# Redesigning a nanobody against a CGNR zinc finger protein

The starting design is a 125-residue nanobody (VHH) that meets its target, a zinc finger CGNR domain-containing protein from Actinomycetes, mainly through CDR2 and CDR3. The structures and binding effects described here all come from computation, not from experiments. Numbering runs sequentially along each chain and follows no antibody scheme.

Target: MEFPLLGTEPLAVEFANTWYDDGAVDYLATPELVRGWFQAYGDAHDAGVHRVPTRDAGRVRELRGHVHRLLAAVADGRHPGPDPIAAVNDCAALAYSSVRLTWPSGGRPSASTDSATSGTTRLLAALASEAIELAAGDDRIGRCEGPGCRMLFVRTHGRRRFCHASCSQRGRQARYYRKTH

Starting nanobody: QVQLVESGGGVVQTGDSLMLSCTVSGHKLSNRPHGWFRQTPRKQREFVAAINTLFDYIIYGNSVKGRFTVSRDNAKNMVYLRMNSLKPEDTAVYFCAVQRYLTFGMRSEELFDYWGQGTQVTVSS

Folding the sequences together gives this model.
């Protein structure tokens, strides 16, 4: 099972790229693929990852669709419509934090900020929040200009036109994915 | 804008403990991976430790595992590196760093966008 090889983009952009080729390629099509994507991506970056339960795969795919539509619209210089905006706002709002006071007996008081959100919800809220920051911030989202490649990426410099060193690798990966599903 | 300032470096003896601190300005980076790297004159910059509180994991470089501990104080927006059982080989300039974007990886310096000036740690034999 091979996933897109960008590896250099913000996680929200990588997440958006799991839906590709006018919907013909969906790297998150099943609960197994959802878990596999996070596992393979974590393994490629030598990281531990949240294991997404099967029951949450639908939530992941739903947010992915909205994040994709949002960031694609940003890249194309158009408004995404109200649904992606509402979805990322609602999801980002599920992340919350509180200030807590700790005052040991005989010690000094301290304050900390704790998140009450955990698991899949925290992951999705973080992805939604990053998508909002990318859409509204100074970072420019582009589409790969390679033949047959429409991958999203962050233009760290205004001259970048391609998502990866070889856009043909992206087309090859998409054809491979379709063959295995 | 993001500023990182390390403190707590100095000269210590073999076997001593030392705690480095990193103050991080930039509230929107609180959920991003934070890391420590070190540089000696003879070697390329070496990964020391990193913490990702969003995904609840911490990783250490092989040469410091079991001796060093990274932690974070959310209230003070500070990152710490507690170094125990120090050796002369730990002598280096220590840098804290933070990633601009949300990523899973934390070991490679290319993943970190913002860096402190560094603080010197010298361990006498």
């Amino acid at each position: 099972m091979e996933f897109p090889l960008l590896g250099t983009e913000p996680l929200a952009v990588e997440f958006a790229n799991t839906w590709y080729d006018d919907g013909a390629v969906d790297y998150l099509a099943t609960p197994e693929l959802v878990r596999g994507w996070f596992q393979a991506y974590g393994d490629a970056h030598d990281a531990g990852v949240h294991r997404v339960p099967t029951r949450d795969a639908g939530r992941v795919r739903e947010l992915r669709g909205h994040v994709h539509r949002l960031l694609a619209a940003v890249a194309d210089g158009r408004h995404p419509g109200p649904d992606p905006i509402a979805a990322v706002n609602d999801c980002a709002a599920l992340a919350y934090s509180s200030v807590r006071l700790t005052w040991p007996s005989g010690g000094r008081p301290s304050a900390s900020t704790d998140s009450a959100t955990s698991g899949t919800t925290r992951l999705l809220a973080a992805l939604a929040s990053e998508a909002i920051e990318l859409a509204a911030g100074d970072d420019r989202i582009g589409r790969c200009e390679g033949p047959g490649c429409r991958m999203l990426f962050v233009r760290t410099h205004g001259r970048r036109r391609f998502c990866h060193a070889s856009c043909s690798q992206r087309g090859r990966q998409a054809r491979y994915y379709r063959k295995t599903h | 804008q993001v500023q990182l300032v390390e403190s707590g470096g100095g000269v210590v003896q073999t076997g001593d403990s030392l705690m480095l601190s990193c103050t991080v300005s930039g509230h929107k980076l609180s959920n991003r991976p934070h890391g420590w790297f070190r540089q000696t004159p003879r070697k390329q910059r070496e990964f020391v430790a990193a913490i990702n509180t969003l995904f609840d994991y911490i990783i250490y470089g092989n040469s410091v595992k079991g001796r060093f501990t990274v932690s974070r104080d959310n209230a003070k927006n500070m990152v710490y590196l507690r170094m125990n059982s120090l050796k002369p080989e730990d002598t280096a300039v220590y840098f804290c760093a933070v990633q601009r974007y949300l990523t899973f990886g934390m070991r490679s310096e290319e993943l970190f966008d913002y860096w402190g000036q560094g603080t010197q740690v010298t361990v006498s034999s």

In CDR3, the binder's L102 makes a backbone-to-backbone hydrogen bond with target L11, while F104 sits among target L11, F38, Y41 and H45. In CDR2, L54 and F55 lie against a target helix carrying R122, L123 and A126. Salt bridges join binder R32, D56, R100 and R107 to target E133, R122, D139 and D46, respectively.

Each mutant is built on, and compared with, the best design so far, called the template.

## CDR2 and the tip of CDR3

The first mutant, D56F, has weaker predicted binding. The binder's aspartate pairs with target R122, and phenylalanine replaces that negative charge with a bulky, nonpolar ring. The mutant has no reliable modelled pose, so it is unclear whether charge or size matters more.

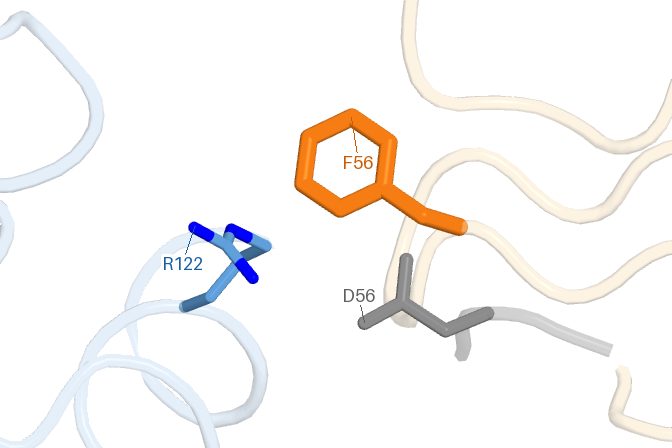
D56F near target R122, with the old side chain in gray, the new one in orange and the target in blue. In every panel, a dashed line is a polar contact in that particular model; a bond that most other predictions lack is treated as absent in the text.

For L54Y/L102F/G105Y, the predicted effect is negative. In the template, both leucines rest against target A126, and binder G105 only grazes target H45. The added rings may crowd the interface, but the mutant cannot be placed with confidence and no single change can be blamed.

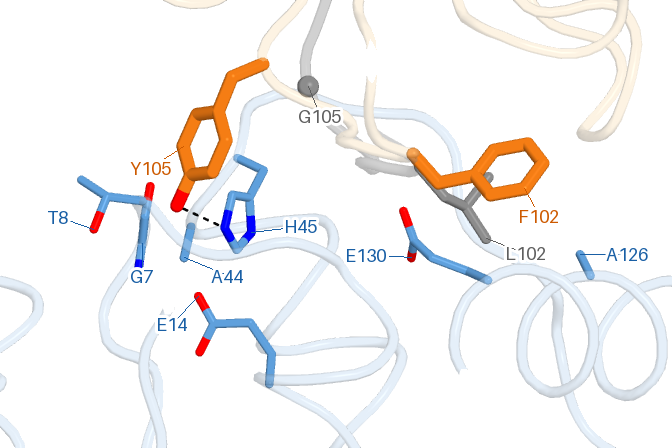
L102F and G105Y with target G7, T8, H45, A126 and E130.

G105R brings a large predicted gain. Where glycine has no side chain to offer, arginine reaches target G7 and Y41, suggesting that its long arm covers otherwise unused surface. No salt bridge appears for it. Elsewhere, binder I59 picks up target D43, while F104 lets go of target H45 and V49. This mutant becomes the template.

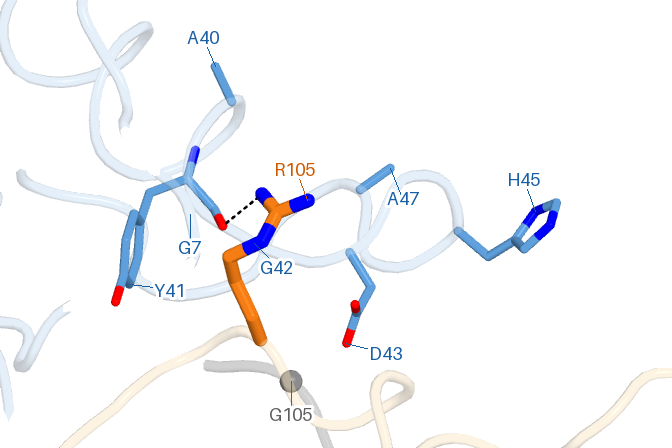
G105R among target G7, Y41, D43 and H45.

Y57T/L102F is predicted to destabilize the complex severely, and it yields no trustworthy pose. Threonine removes a ring that lies on target D46 and V49. Phenylalanine enlarges a residue that fits against target L11 and A126, with its backbone bonded to target L11 and E130. L102F has now appeared in two losing mutants, which casts suspicion on it without isolating it.

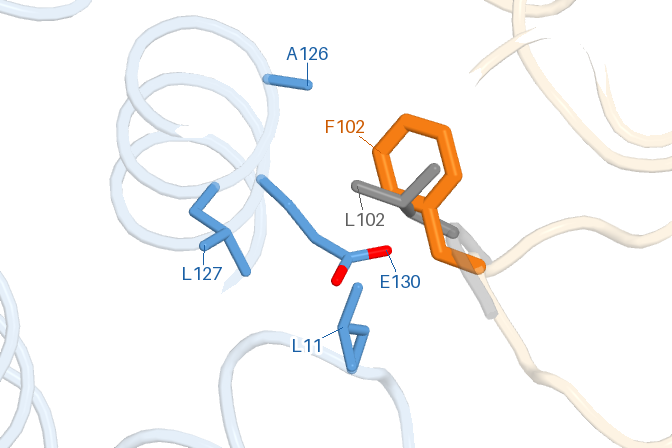
L102F beside target L11, A126, L127 and E130.

With F55M/Y101N/R105I, predicted binding is far weaker. The changes remove binder F55's ring from target H50 and L123, take Y101's ring and hydroxyl away from target P10, L134 and D139, and shorten the newly added arginine. How the replacements would sit is uncertain, and their effects cannot be separated.

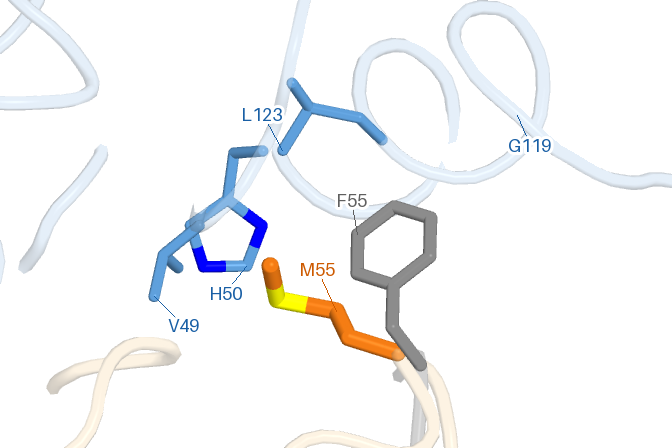
F55M, laid onto the template's pose, near target V49, H50 and L123.

## The target's loops around T8 and D46

T103Y/L111V gives a predicted loss. Binder T103 touches target Y41, whereas tyrosine lies on target E9 and P10, and the shorter valine at 111 no longer holds on to target T8. The pose shifts: binder R105 gains target H45, but L54 loses its backbone hydrogen bond to target R122, and I59 leaves target D43 and D46. The new contacts apparently do not make up for those lost.

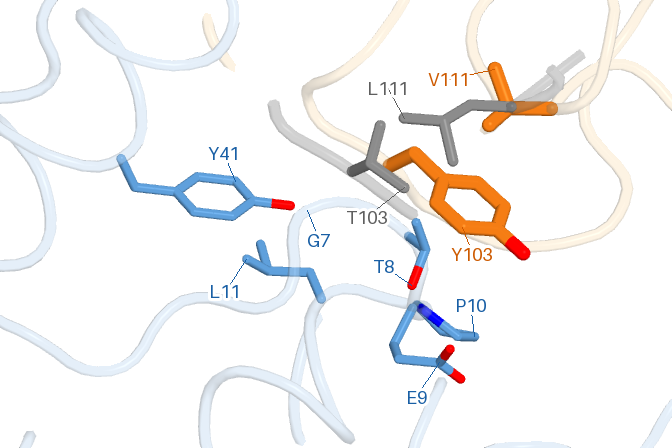
T103Y and L111V with target T8, E9, P10 and Y41.

The predicted effect of Y57R is negative too. Arginine gives up the tyrosine's packing on target D46 and V49, instead touching target A47 and hydrogen bonding to the backbone of D46 and A47. Binder R105 gains target H45, while I59 loses target D43. Hydrogen bonds at an exposed loop compete with water, which may explain why they do not pay for the lost packing here.

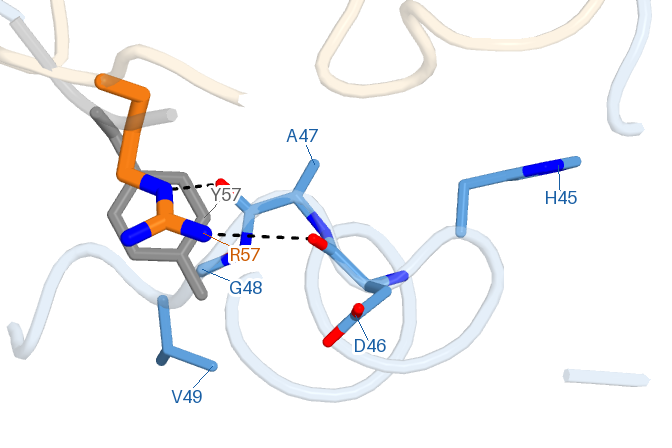
Y57R beside target D46, A47 and V49.

R107F is predicted to destabilize the complex. In this template, binder R107 rests on target D43 and bonds to it through a backbone hydrogen bond, whereas phenylalanine finds no lasting partner. CDR2 gains contacts with target L11, R122 and L123, but binder Y57, I59 and R105 lose target V49, D46 and Y41, respectively. A long polar side chain seems better suited to this acidic edge.

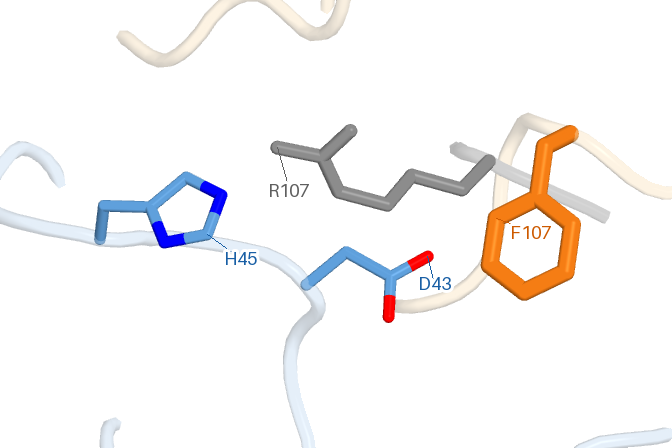
R107F near target D43 and H45.

For F55E/Y57K/T103Y, predicted binding is stronger. Binder E55 gives up phenylalanine's contacts with target H50 and L123 and only brushes Y41, while K57 moves from target D46 and V49 to A47. Binder Y103 stretches along target T8, E9 and P10, and makes a backbone hydrogen bond to target H45.

The pose shifts as well. Binder N52 now hydrogen bonds to target Y41, L54 reaches target L123, and I59 trades target D43 for H45, while L102 and R105 lose target A126 and G7. Since T103Y also appeared in a losing mutant, its value may depend on its companions. All three changes enter the template together.

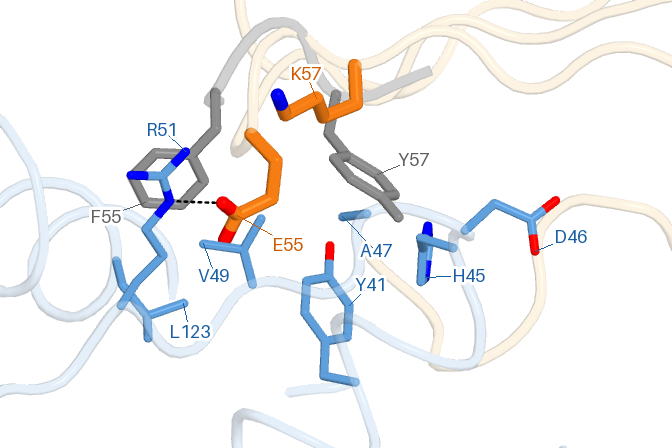
F55E and Y57K among target Y41, H45, D46, A47, V49 and L123.

## Around target E133 and R122

R32H/Y101R produces a large predicted loss, with no dependable pose. Histidine is shorter than arginine and usually uncharged, a poor substitute in the salt bridge to target E133. Arginine at 101 might seem to suit the nearby acids, but it removes a ring that lies on target P10, E130 and L134 and hydrogen bonds to D139. Either change could be responsible.

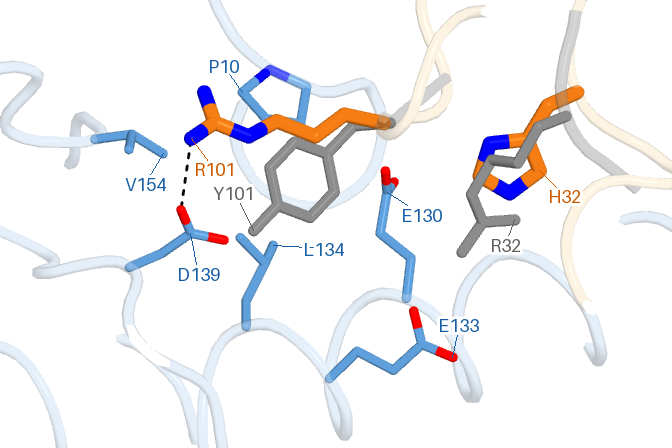
R32H and Y101R with target P10, E130, E133, L134 and D139.

D56G leaves predicted binding essentially unchanged, and the template keeps its aspartate. By this point binder D56 makes only glancing contact with target R122, so glycine, which has no steady contact, sacrifices little. The earlier loss with D56F may reflect the ring's bulk, or a salt bridge that mattered more in the starting pose.

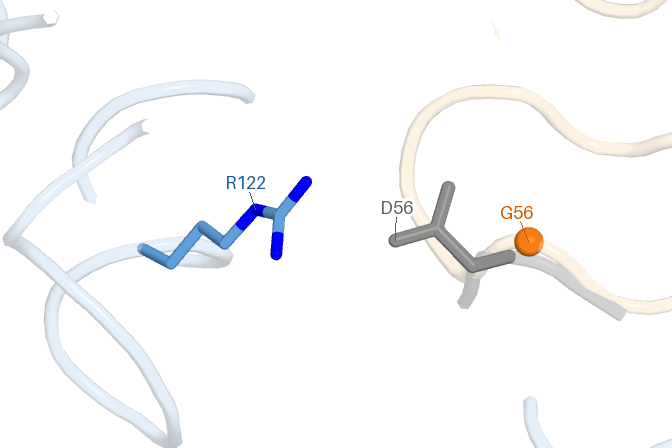
D56G near target R122.

The predicted effect of L54F/D56F/Y103D is strongly negative. Binder L54 nestles against target Y41, R122 and L123, where a ring may not fit, and D56F adds more bulk close by. Aspartate at 103 removes the tyrosine's packing and could put a negative charge near target E9. These remain guesses, since the mutant has no convincing pose.

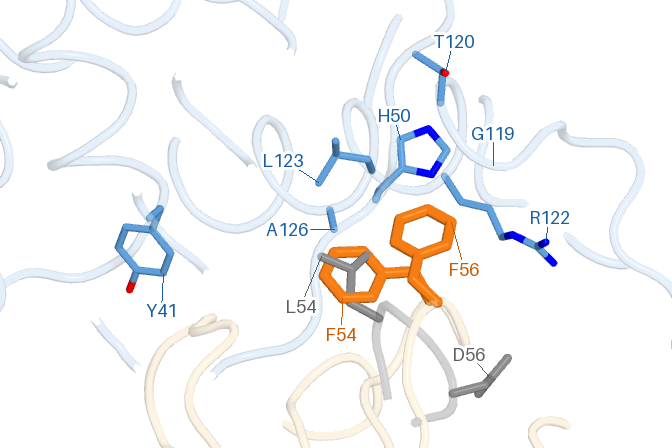
L54F and D56F with target Y41, R122, L123 and A126.

R32Y weakens predicted binding. Tyrosine still reaches target E133, but with a neutral hydrogen bond in place of the salt bridge. Binder R105 regains target G7, yet that does not compensate. This lone change suggests that the positive charge at 32 is valuable.

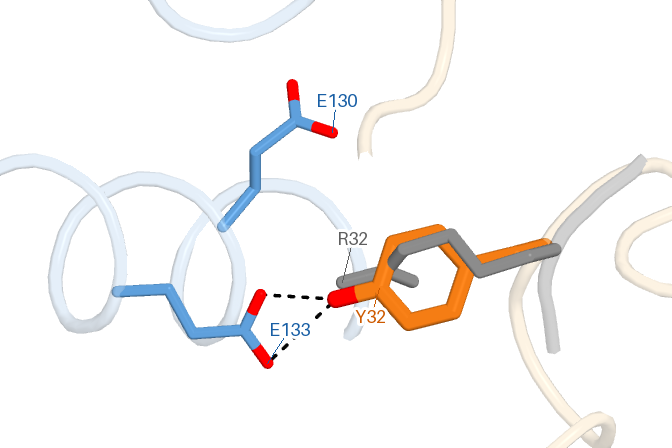
R32Y beside target E130 and E133.

## Around target Y41 and H45

N52Q/Y103W is predicted to destabilize the complex greatly. Binder N52 hydrogen bonds to target Y41 and H45, and glutamine's extra carbon may push the amide out of position. Tryptophan may likewise be too broad for the tyrosine's place along target T8, E9 and P10. With the pose unresolved, neither idea can be confirmed.

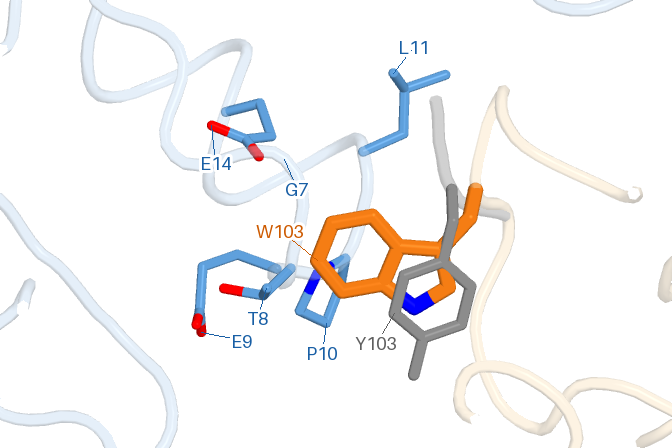
Y103W, laid onto the template's pose, along target T8, E9 and P10.

K57S/F104W gives a predicted gain. Serine keeps the lysine's contact with target A47 and adds a hydrogen bond to the backbone of target H45. Tryptophan retains phenylalanine's packing on target L5, L11, W37, A40 and Y41, along with the backbone hydrogen bond to H45. It loses target E14 but reaches F3 and A44, and binder R105 returns to target G7.

The larger ring plausibly fills this hydrophobic pocket more completely, though the serine may share the credit. Both changes are kept.

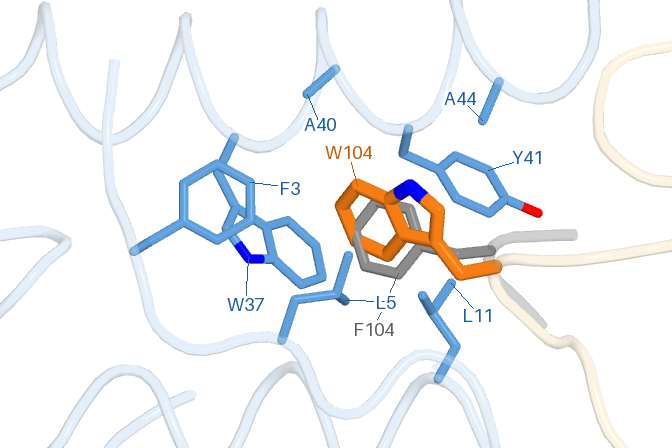
F104W among target F3, L5, L11, W37, A40, Y41 and A44.

## The whole interface

This last mutant is the best design overall. It differs from the start by F55E/Y57S/T103Y/F104W/G105R, with far stronger predicted binding and a confidently modelled interface.

Final nanobody: QVQLVESGGGVVQTGDSLMLSCTVSGHKLSNRPHGWFRQTPRKQREFVAAINTLEDSIIYGNSVKGRFTVSRDNAKNMVYLRMNSLKPEDTAVYFCAVQRYLYWRMRSEELFDYWGQGTQVTVSS

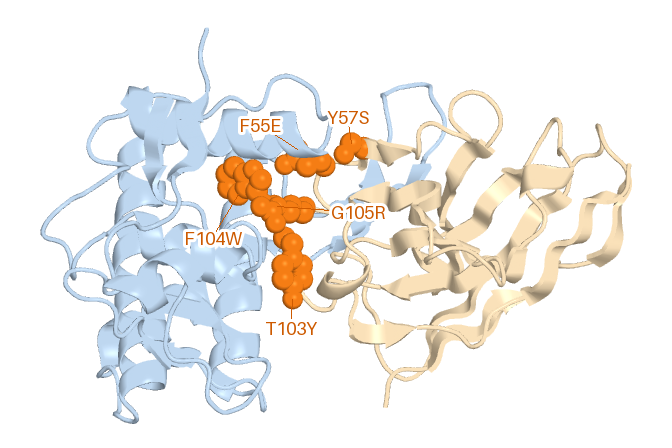
The final complex, with the target in pale blue, the binder in pale orange and the side chains that differ from the start as orange spheres.

The predictions favor an interface centered on CDR3. Binder position 104 suits a large aromatic in the pocket lined by target F3, L5, L11, W37 and Y41. Arginine at 105, lying against target G7, is the only change shown to bring a predicted gain by itself. The best design also has tyrosines at 101 and 103 flanking target P10, with leucine at 102 pairing its backbone with target L11, though none of these was tested alone.

Around that center, the predictions favor arginine at binder position 32 for target E133, supported in the final model by R100 bridging to target E133 and D139. In CDR2, the favored combination has leucine at 54 against target R122, L123 and A126, short polar N52 and S57 bonding to target H45, and E55 bonding to target H50. Binder D56 pairs with target R122 in the final model, although it was dispensable in an earlier template.

The single changes to avoid are tyrosine at 32, phenylalanine at 56 or 107, and arginine at 57. Rings at 54 or 102 and replacements of Y101 are also suspect, but were only tried alongside other changes. In these predictions, added bulk fares best where the target offers a pocket or unused surface to receive it.